The target was a DUF4372 domain-containing protein from Bacteroidota, with the sequence: MGLFRRDKNTNKPVIRQIIDLIPIHLLQRVIQTHQTDKYCHKYKTYDQLVALMFEQLFRCSTLEDISVGIGASKTFIRDLGLEQSPAKSTMSDGNRKRDYKVFESLYMNLLSYYSHLLKKHSYRKTIDEI

The starting design was a minibinder of 66 residues: MTTKPEDSKEFVEDLIERLENGEIDEEEERRALEEIIEAFEKDPDYGPPVLLYFLLLLVRRYRRRR

In silico complex, binder last:
């Protein structure tokens, strides 16, 4: 389990290192285009992205697993760029209500942003066909 | 297990292609994610491919749920 370790040449957890590859201006533009933060006070699109990434990387079975895992320490919450660990009900509401097209748009924008670093062009087909 | 290419970066790109084509199941997706995270820990140049693979998984999961 290397996801909680500070490794290599950074003081950030691996999960935060990956999240930080998203340029903040690009994320903000995609969120504004899809208006997925417009009615949100606590559980914004960034927070949901972090929670979903945590779910995948830590193999969570339930939303409670996510909430407990992120909330294991205040240092980890801060390292993820969160103000608090999201509650189970908050995540459930977000999963039902937030327009997931924001994440599709984020993927396509990042694919374009990083295209010069990739050897293959196959990535484009999956999103276009969705 | 999967064929291990000598270029680990190409391994991640092959995973994305297979995921795109529906050629991997949920258990293989999870195992592959563990492998690509390990690759990133060894070589940060894998960052962009790893990010893209994760986001593609996220997108597919929510579309499939619908």

The site was largely helical and hydrophobic. Target I18, L21, I22, L52, M53, F103, L106, Y107 and L110 received the binder's third helix, while its second helix lay against target V14, Q17, Q56, L57 and R59, and its first reached a loop bearing target K119 and K120. All structures and effects on binding described here were computed, and none was measured in a laboratory. Each mutant carried one replacement in the template, meaning the best binder design obtained up to that point.

The L58S replacement shortened a third-helix leucine that rested on target L52 and F103. Binding was predicted to be essentially unchanged, and the template was retained. The serine lost F103 but stayed against target L52 and hydrogen-bonded to its backbone, which may have offset the smaller hydrophobic surface.

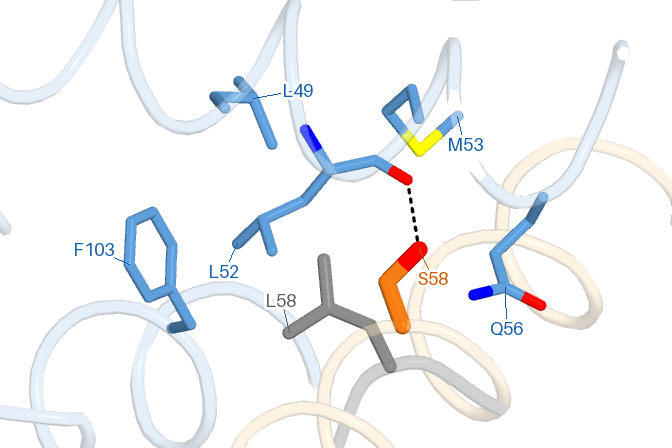
L58S beside target L49, L52, M53, Q56 and F103, with the old side chain in gray, the new one in orange and target residues in blue. In every panel, a dashed line is a polar contact in that particular model; the text goes by what most predictions agree on, which may be fewer bonds.

In the second helix, A39W enlarged an alanine that had no persistent contact with the target. Against the template, this mutant tied on predicted binding and was set aside. The tryptophan found no partner either, so its bulk added nothing to the interface, and some first-helix contacts with target K119 and K120 disappeared.

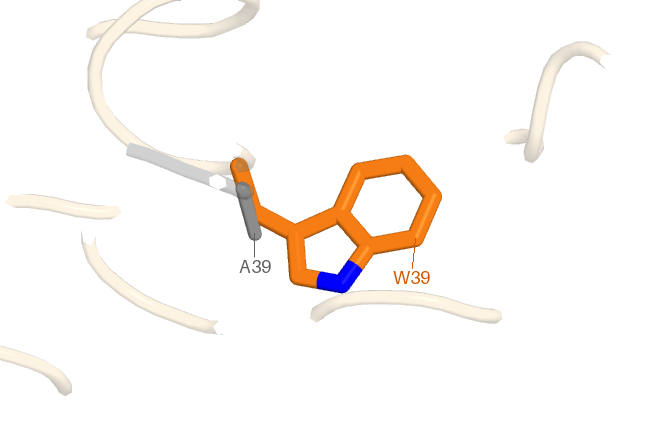
A39W, with no target residue near enough to be drawn.

E17Q neutralized a first-helix glutamate that formed a salt bridge with target K120. When binding was modelled, the result was parity with the template, which stayed in place. The glutamine made no lasting contact, the binder shifted, and binder E13 lost its hydrogen bonds to the target loop. These polar links therefore seemed dispensable in this setting.

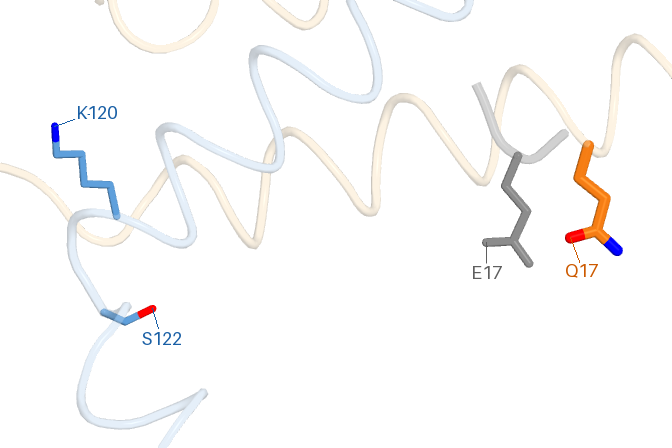
E17Q with target K120 and S122.

F40L removed a second-helix aromatic ring that lay across target V14, Q17 and I18. Predicted affinity fell relative to the template, and the replacement was discarded. Leucine reached only I18, while binder L33 and I37 parted from target Q56 and L57, respectively. The broad ring probably covered this patch, and seated the helix, in a way that the smaller side chain could not.

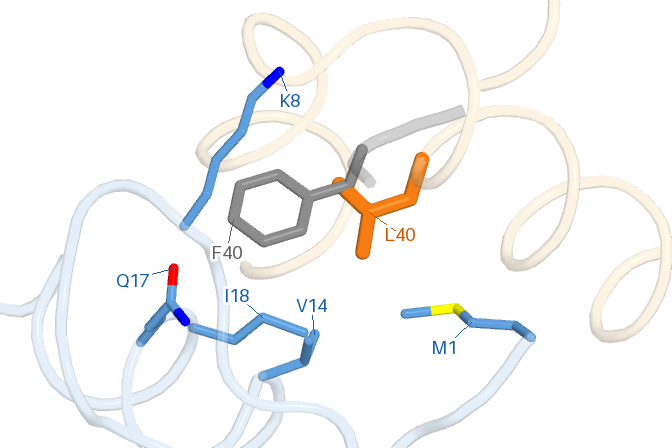
F40L with target M1, K8, V14, Q17 and I18.

Earlier in the same helix, L33F introduced a ring where leucine touched target Q56. Computed binding remained about the same, so leucine was kept. Phenylalanine extended to target L57 and R59 as well as Q56, showing that a wider footprint did not necessarily make a better design.

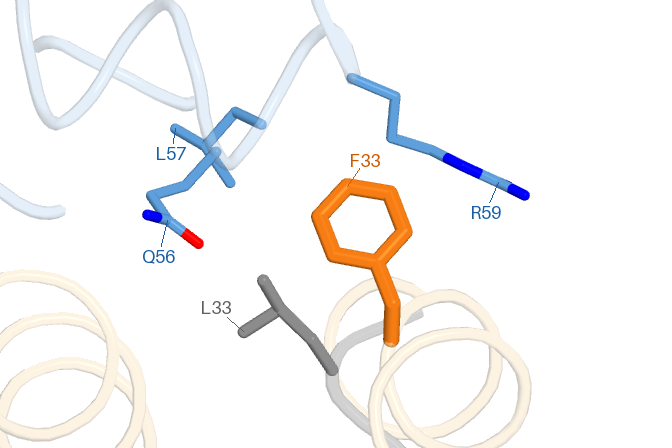
L33F with target Q56, L57 and R59.

At the binder's C terminus, R66I replaced an arginine that only grazed target R96 and Y100. The mutant matched the template in predicted binding and was not pursued. Isoleucine settled against Y100, but a contact at the end of a chain, where residues are often mobile, may have been worth little.

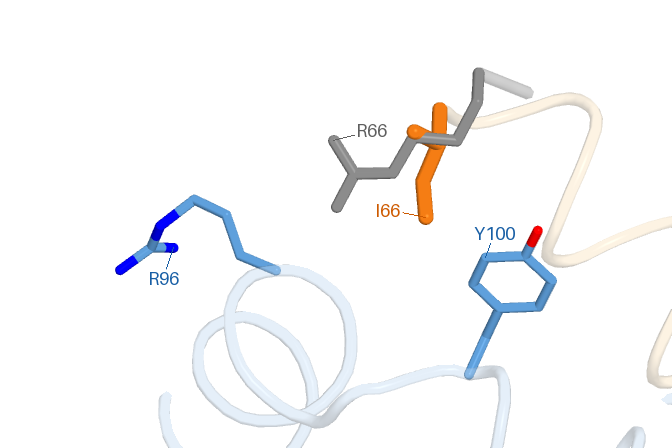
R66I with target R96 and Y100.

R66W exchanged the same arginine, at the fringe of target R96 and Y100, for tryptophan. The binding calculation again gave parity, and arginine remained. The indole lay against target N95 and R96, while binder E13 and D14 lost their links to target K120. Neither an aliphatic nor an aromatic group thus appeared to offer a net advantage at the terminus.

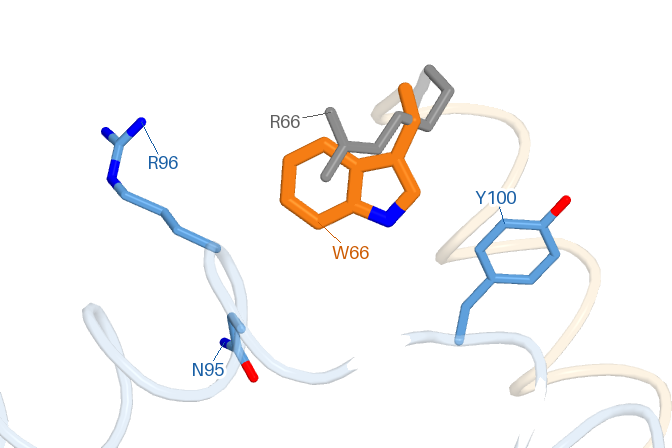
R66W with target N95, R96 and Y100.

Near the start of the third helix, P49E substituted glutamate for a proline that brushed target L118. Expected affinity stayed level, leaving the template as it was. Glutamate made fuller contact with L118 but gained no charged partner, and binder E13 lost a hydrogen bond to the backbone of target K120. The proline ring was apparently not essential.

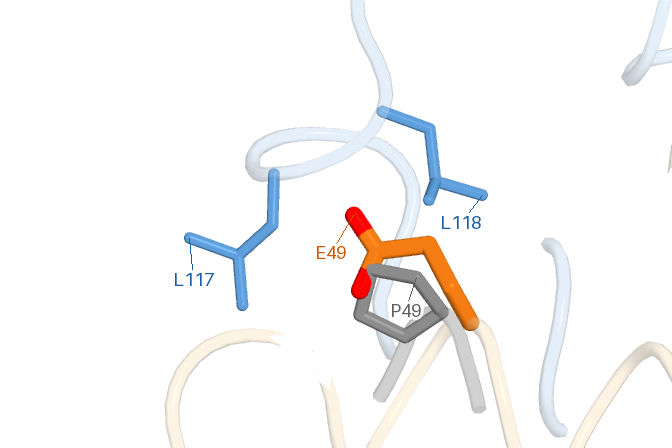
P49E with target L117 and L118.

R60K exchanged one basic residue for another at a third-helix position with no stable target contact. Predicted binding improved, and this mutant became the template. The lysine likewise made no stable contact. Elsewhere, binder Y62 gained a hydrogen bond to the backbone of target R98, and binder E13 and I16 left target Y123. Since the same hydrogen bond had appeared in L58S without benefit, the contacts did not readily explain the gain.

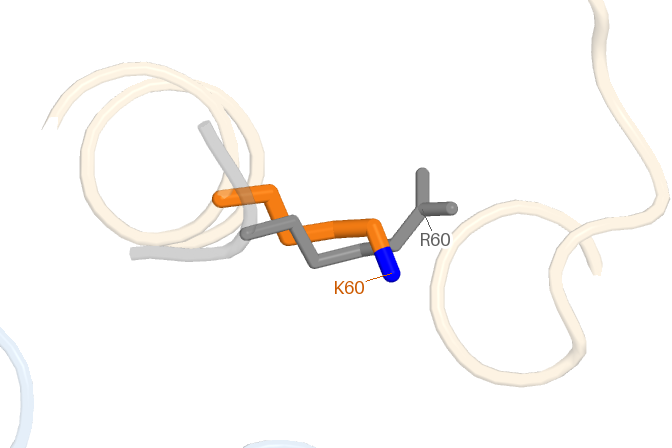
R60K, with no target residue within drawing distance.

V50F enlarged a third-helix valine that made only glancing contact with target I18. The mutant lost to the template on modelled binding and was dropped. Although the ring engaged target I18 and L57, the binder moved, separating its F40, E41 and F54 from target Q17, V14 and I18, respectively. The added bulk probably displaced neighbors that already fitted this surface.

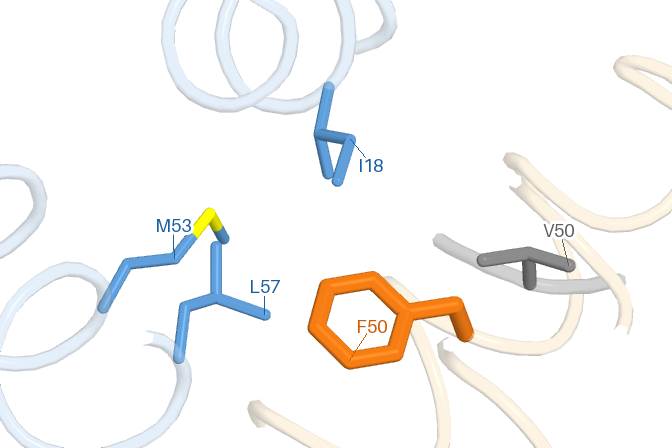
V50F with target I18, M53 and L57.

One turn further along, F54L reduced a side chain lodged among target I18, M53, Q56 and L57. The computed result was a gain in binding, and the replacement joined R60K in the template. Leucine preserved all of these partners, while binder L33 reached target L57 and binder L58 reached target M53. A smaller hydrophobic residue may have let the surrounding helices sit closer.

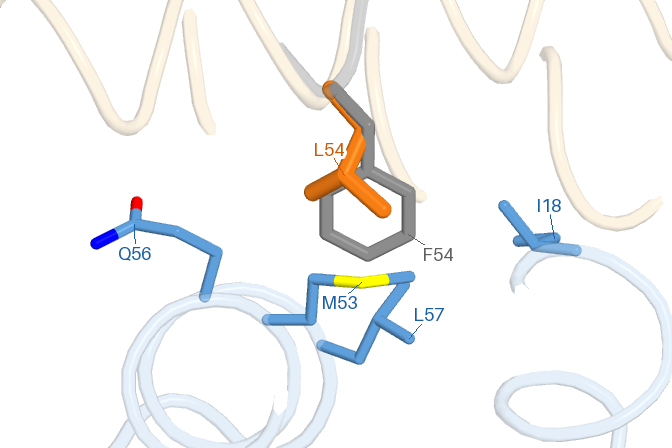
F54L with target I18, M53, Q56 and L57.

L15F altered a first-helix leucine that had no sustained contact with the target. Predicted affinity fell sharply, and the mutant was rejected. Phenylalanine did not engage the target either, but binder E13 lost its contact with target L118 and its hydrogen bonds to the K119 and K120 backbone. Similar losses had been tolerated in E17Q, so disturbed packing within the binder was a possible cause that the interface contacts could not establish.

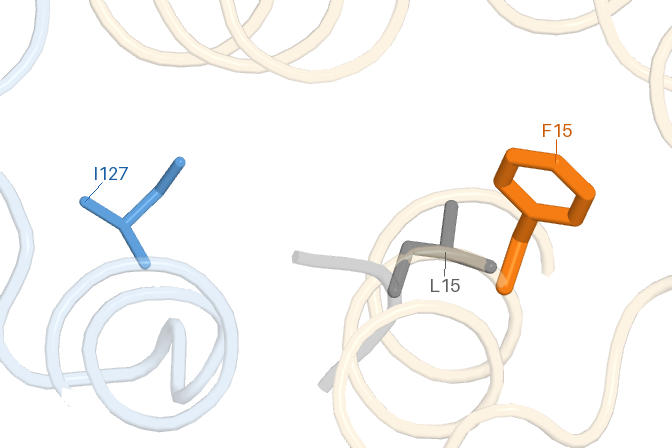
L15F with target I127.

L58E placed a carboxylate where the template's leucine lay against target L52 and M53. Binding was predicted to be greatly reduced, and leucine was retained. Glutamate still touched target L52 and hydrogen-bonded to Q56, but it sat near the like charge of target E55. Because neutral serine had been tolerated on an earlier template, the penalty probably arose from repulsion and the burial of a charge, more than from polarity itself.

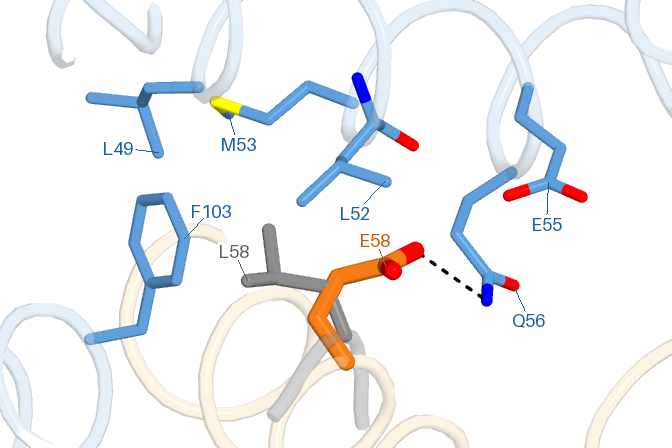
L58E with target L49, L52, M53, E55, Q56 and F103.

L56F put an aromatic ring in place of a third-helix leucine that leaned on target Y107. It trailed the template in predicted binding and was not kept. The ring touched the same tyrosine without finding another partner, while binder E20 lost its hydrogen bond to Y107 and binder E13 its bond to the target K120 backbone. Crowding around the tyrosine was a plausible explanation.

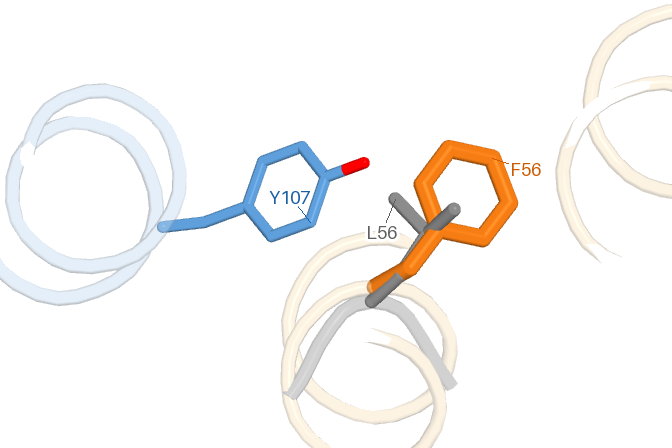
L56F with target Y107.

At the adjacent position, L55V shortened a leucine in contact with target L106, Y107 and L110. Modelling showed stronger binding than for the template, and the replacement was carried forward with R60K and F54L. Valine kept L106 and Y107 but gave up L110, while binder L58 gained packing against target L49 and binder E34 against target R59. As at position 54, a compact side chain may have improved the fit of other residues.

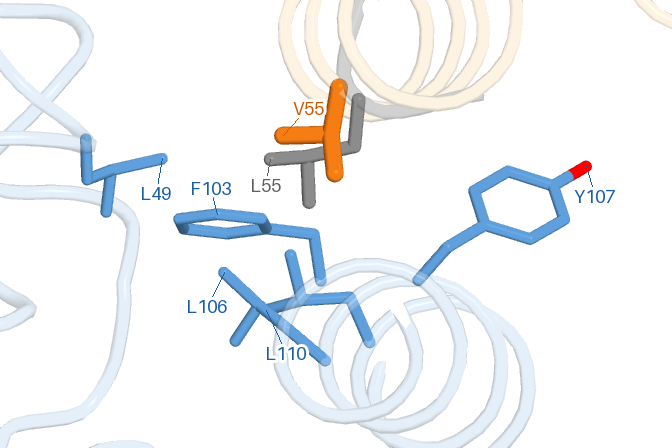
L55V with target L49, F103, L106, Y107 and L110.

E20Q removed the charge from a first-helix glutamate that hydrogen-bonded to target Y107. Computed affinity held level, and the template was unchanged. Glutamine instead lay against target K125 and I130 and bonded to the backbone of T126, apparently trading one polar attachment for another of similar value.

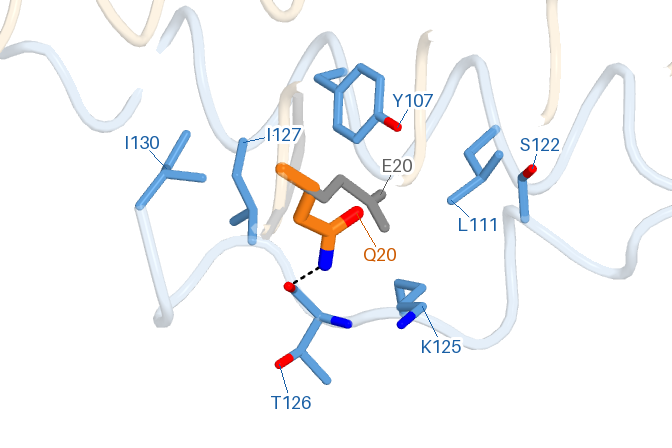
E20Q with target Y107, K125, T126, I130 and their neighbors.

E20K reversed the charge of the same glutamate, the hydrogen-bond partner of target Y107. Predicted binding was reduced, and glutamate was kept. Lysine formed no durable contact, and binder E13 and V55 also lost interactions. Unlike glutamate and glutamine, its side chain could not accept a hydrogen bond, and its positive charge may have been unfavorable near target K125.

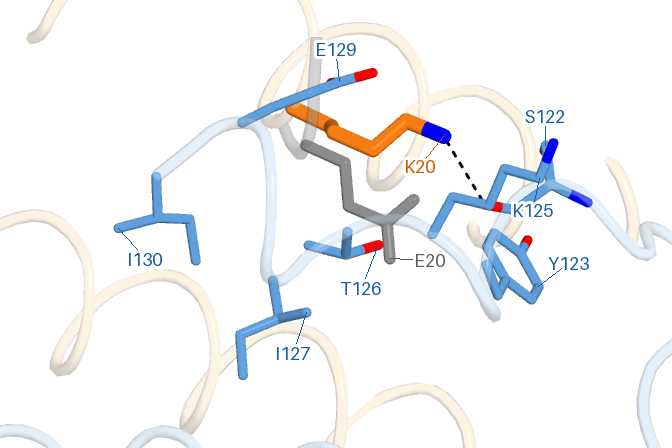
E20K with target S122, Y123, K125, T126, I127, E129 and I130.

The best design overall combined R60K, F54L and L55V. Its interface was modelled with confidence, and it was predicted to bind far better than the starting design. Its sequence was: MTTKPEDSKEFVEDLIERLENGEIDEEEERRALEEIIEAFEKDPDYGPPVLLYLVLLLVKRYRRRR

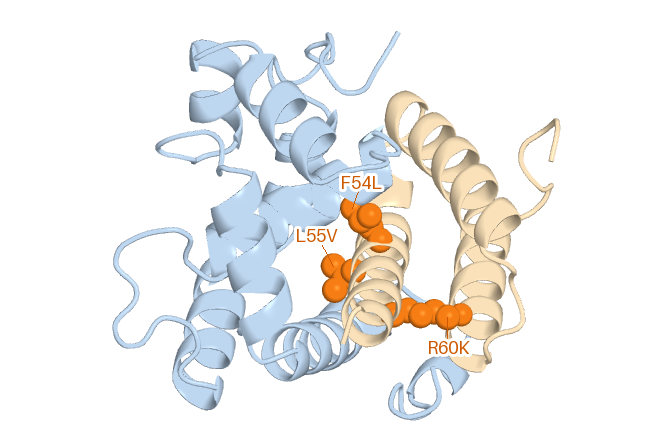
The final complex, with the target in pale blue, the binder in pale orange and the side chains changed by R60K, F54L and L55V as orange spheres.

Taken together, the predictions favored a binder whose third helix presented aliphatic side chains to the target's hydrophobic surface, through L51, L52, L54, V55, L56, L58 and V59. Fit appeared to matter more than size, with leucine preferred to phenylalanine at 54 and 56, valine to phenylalanine at 50, and valine to leucine at 55. Binder position 40, by contrast, did better with an aromatic ring spanning target V14, Q17 and I18. Lysine was preferred to arginine at binder position 60 for reasons that remained unclear, although it touched target I130 in the final model.

Polar residues bordered this core. Binder Y62 hydrogen-bonded to target Q48 and the backbone of G94, N95 and R98, while binder D14, E34, R63 and R65 paired with target K120, R59, E104 and E55, respectively, though none of these binder positions was varied. Position 20 accepted glutamate or glutamine. The predictions argued against a negative charge at binder position 58, near target E55, a positive charge at 20, and added aromatic bulk at 50, 56 or 15, the last of which mattered greatly even without a sustained target contact.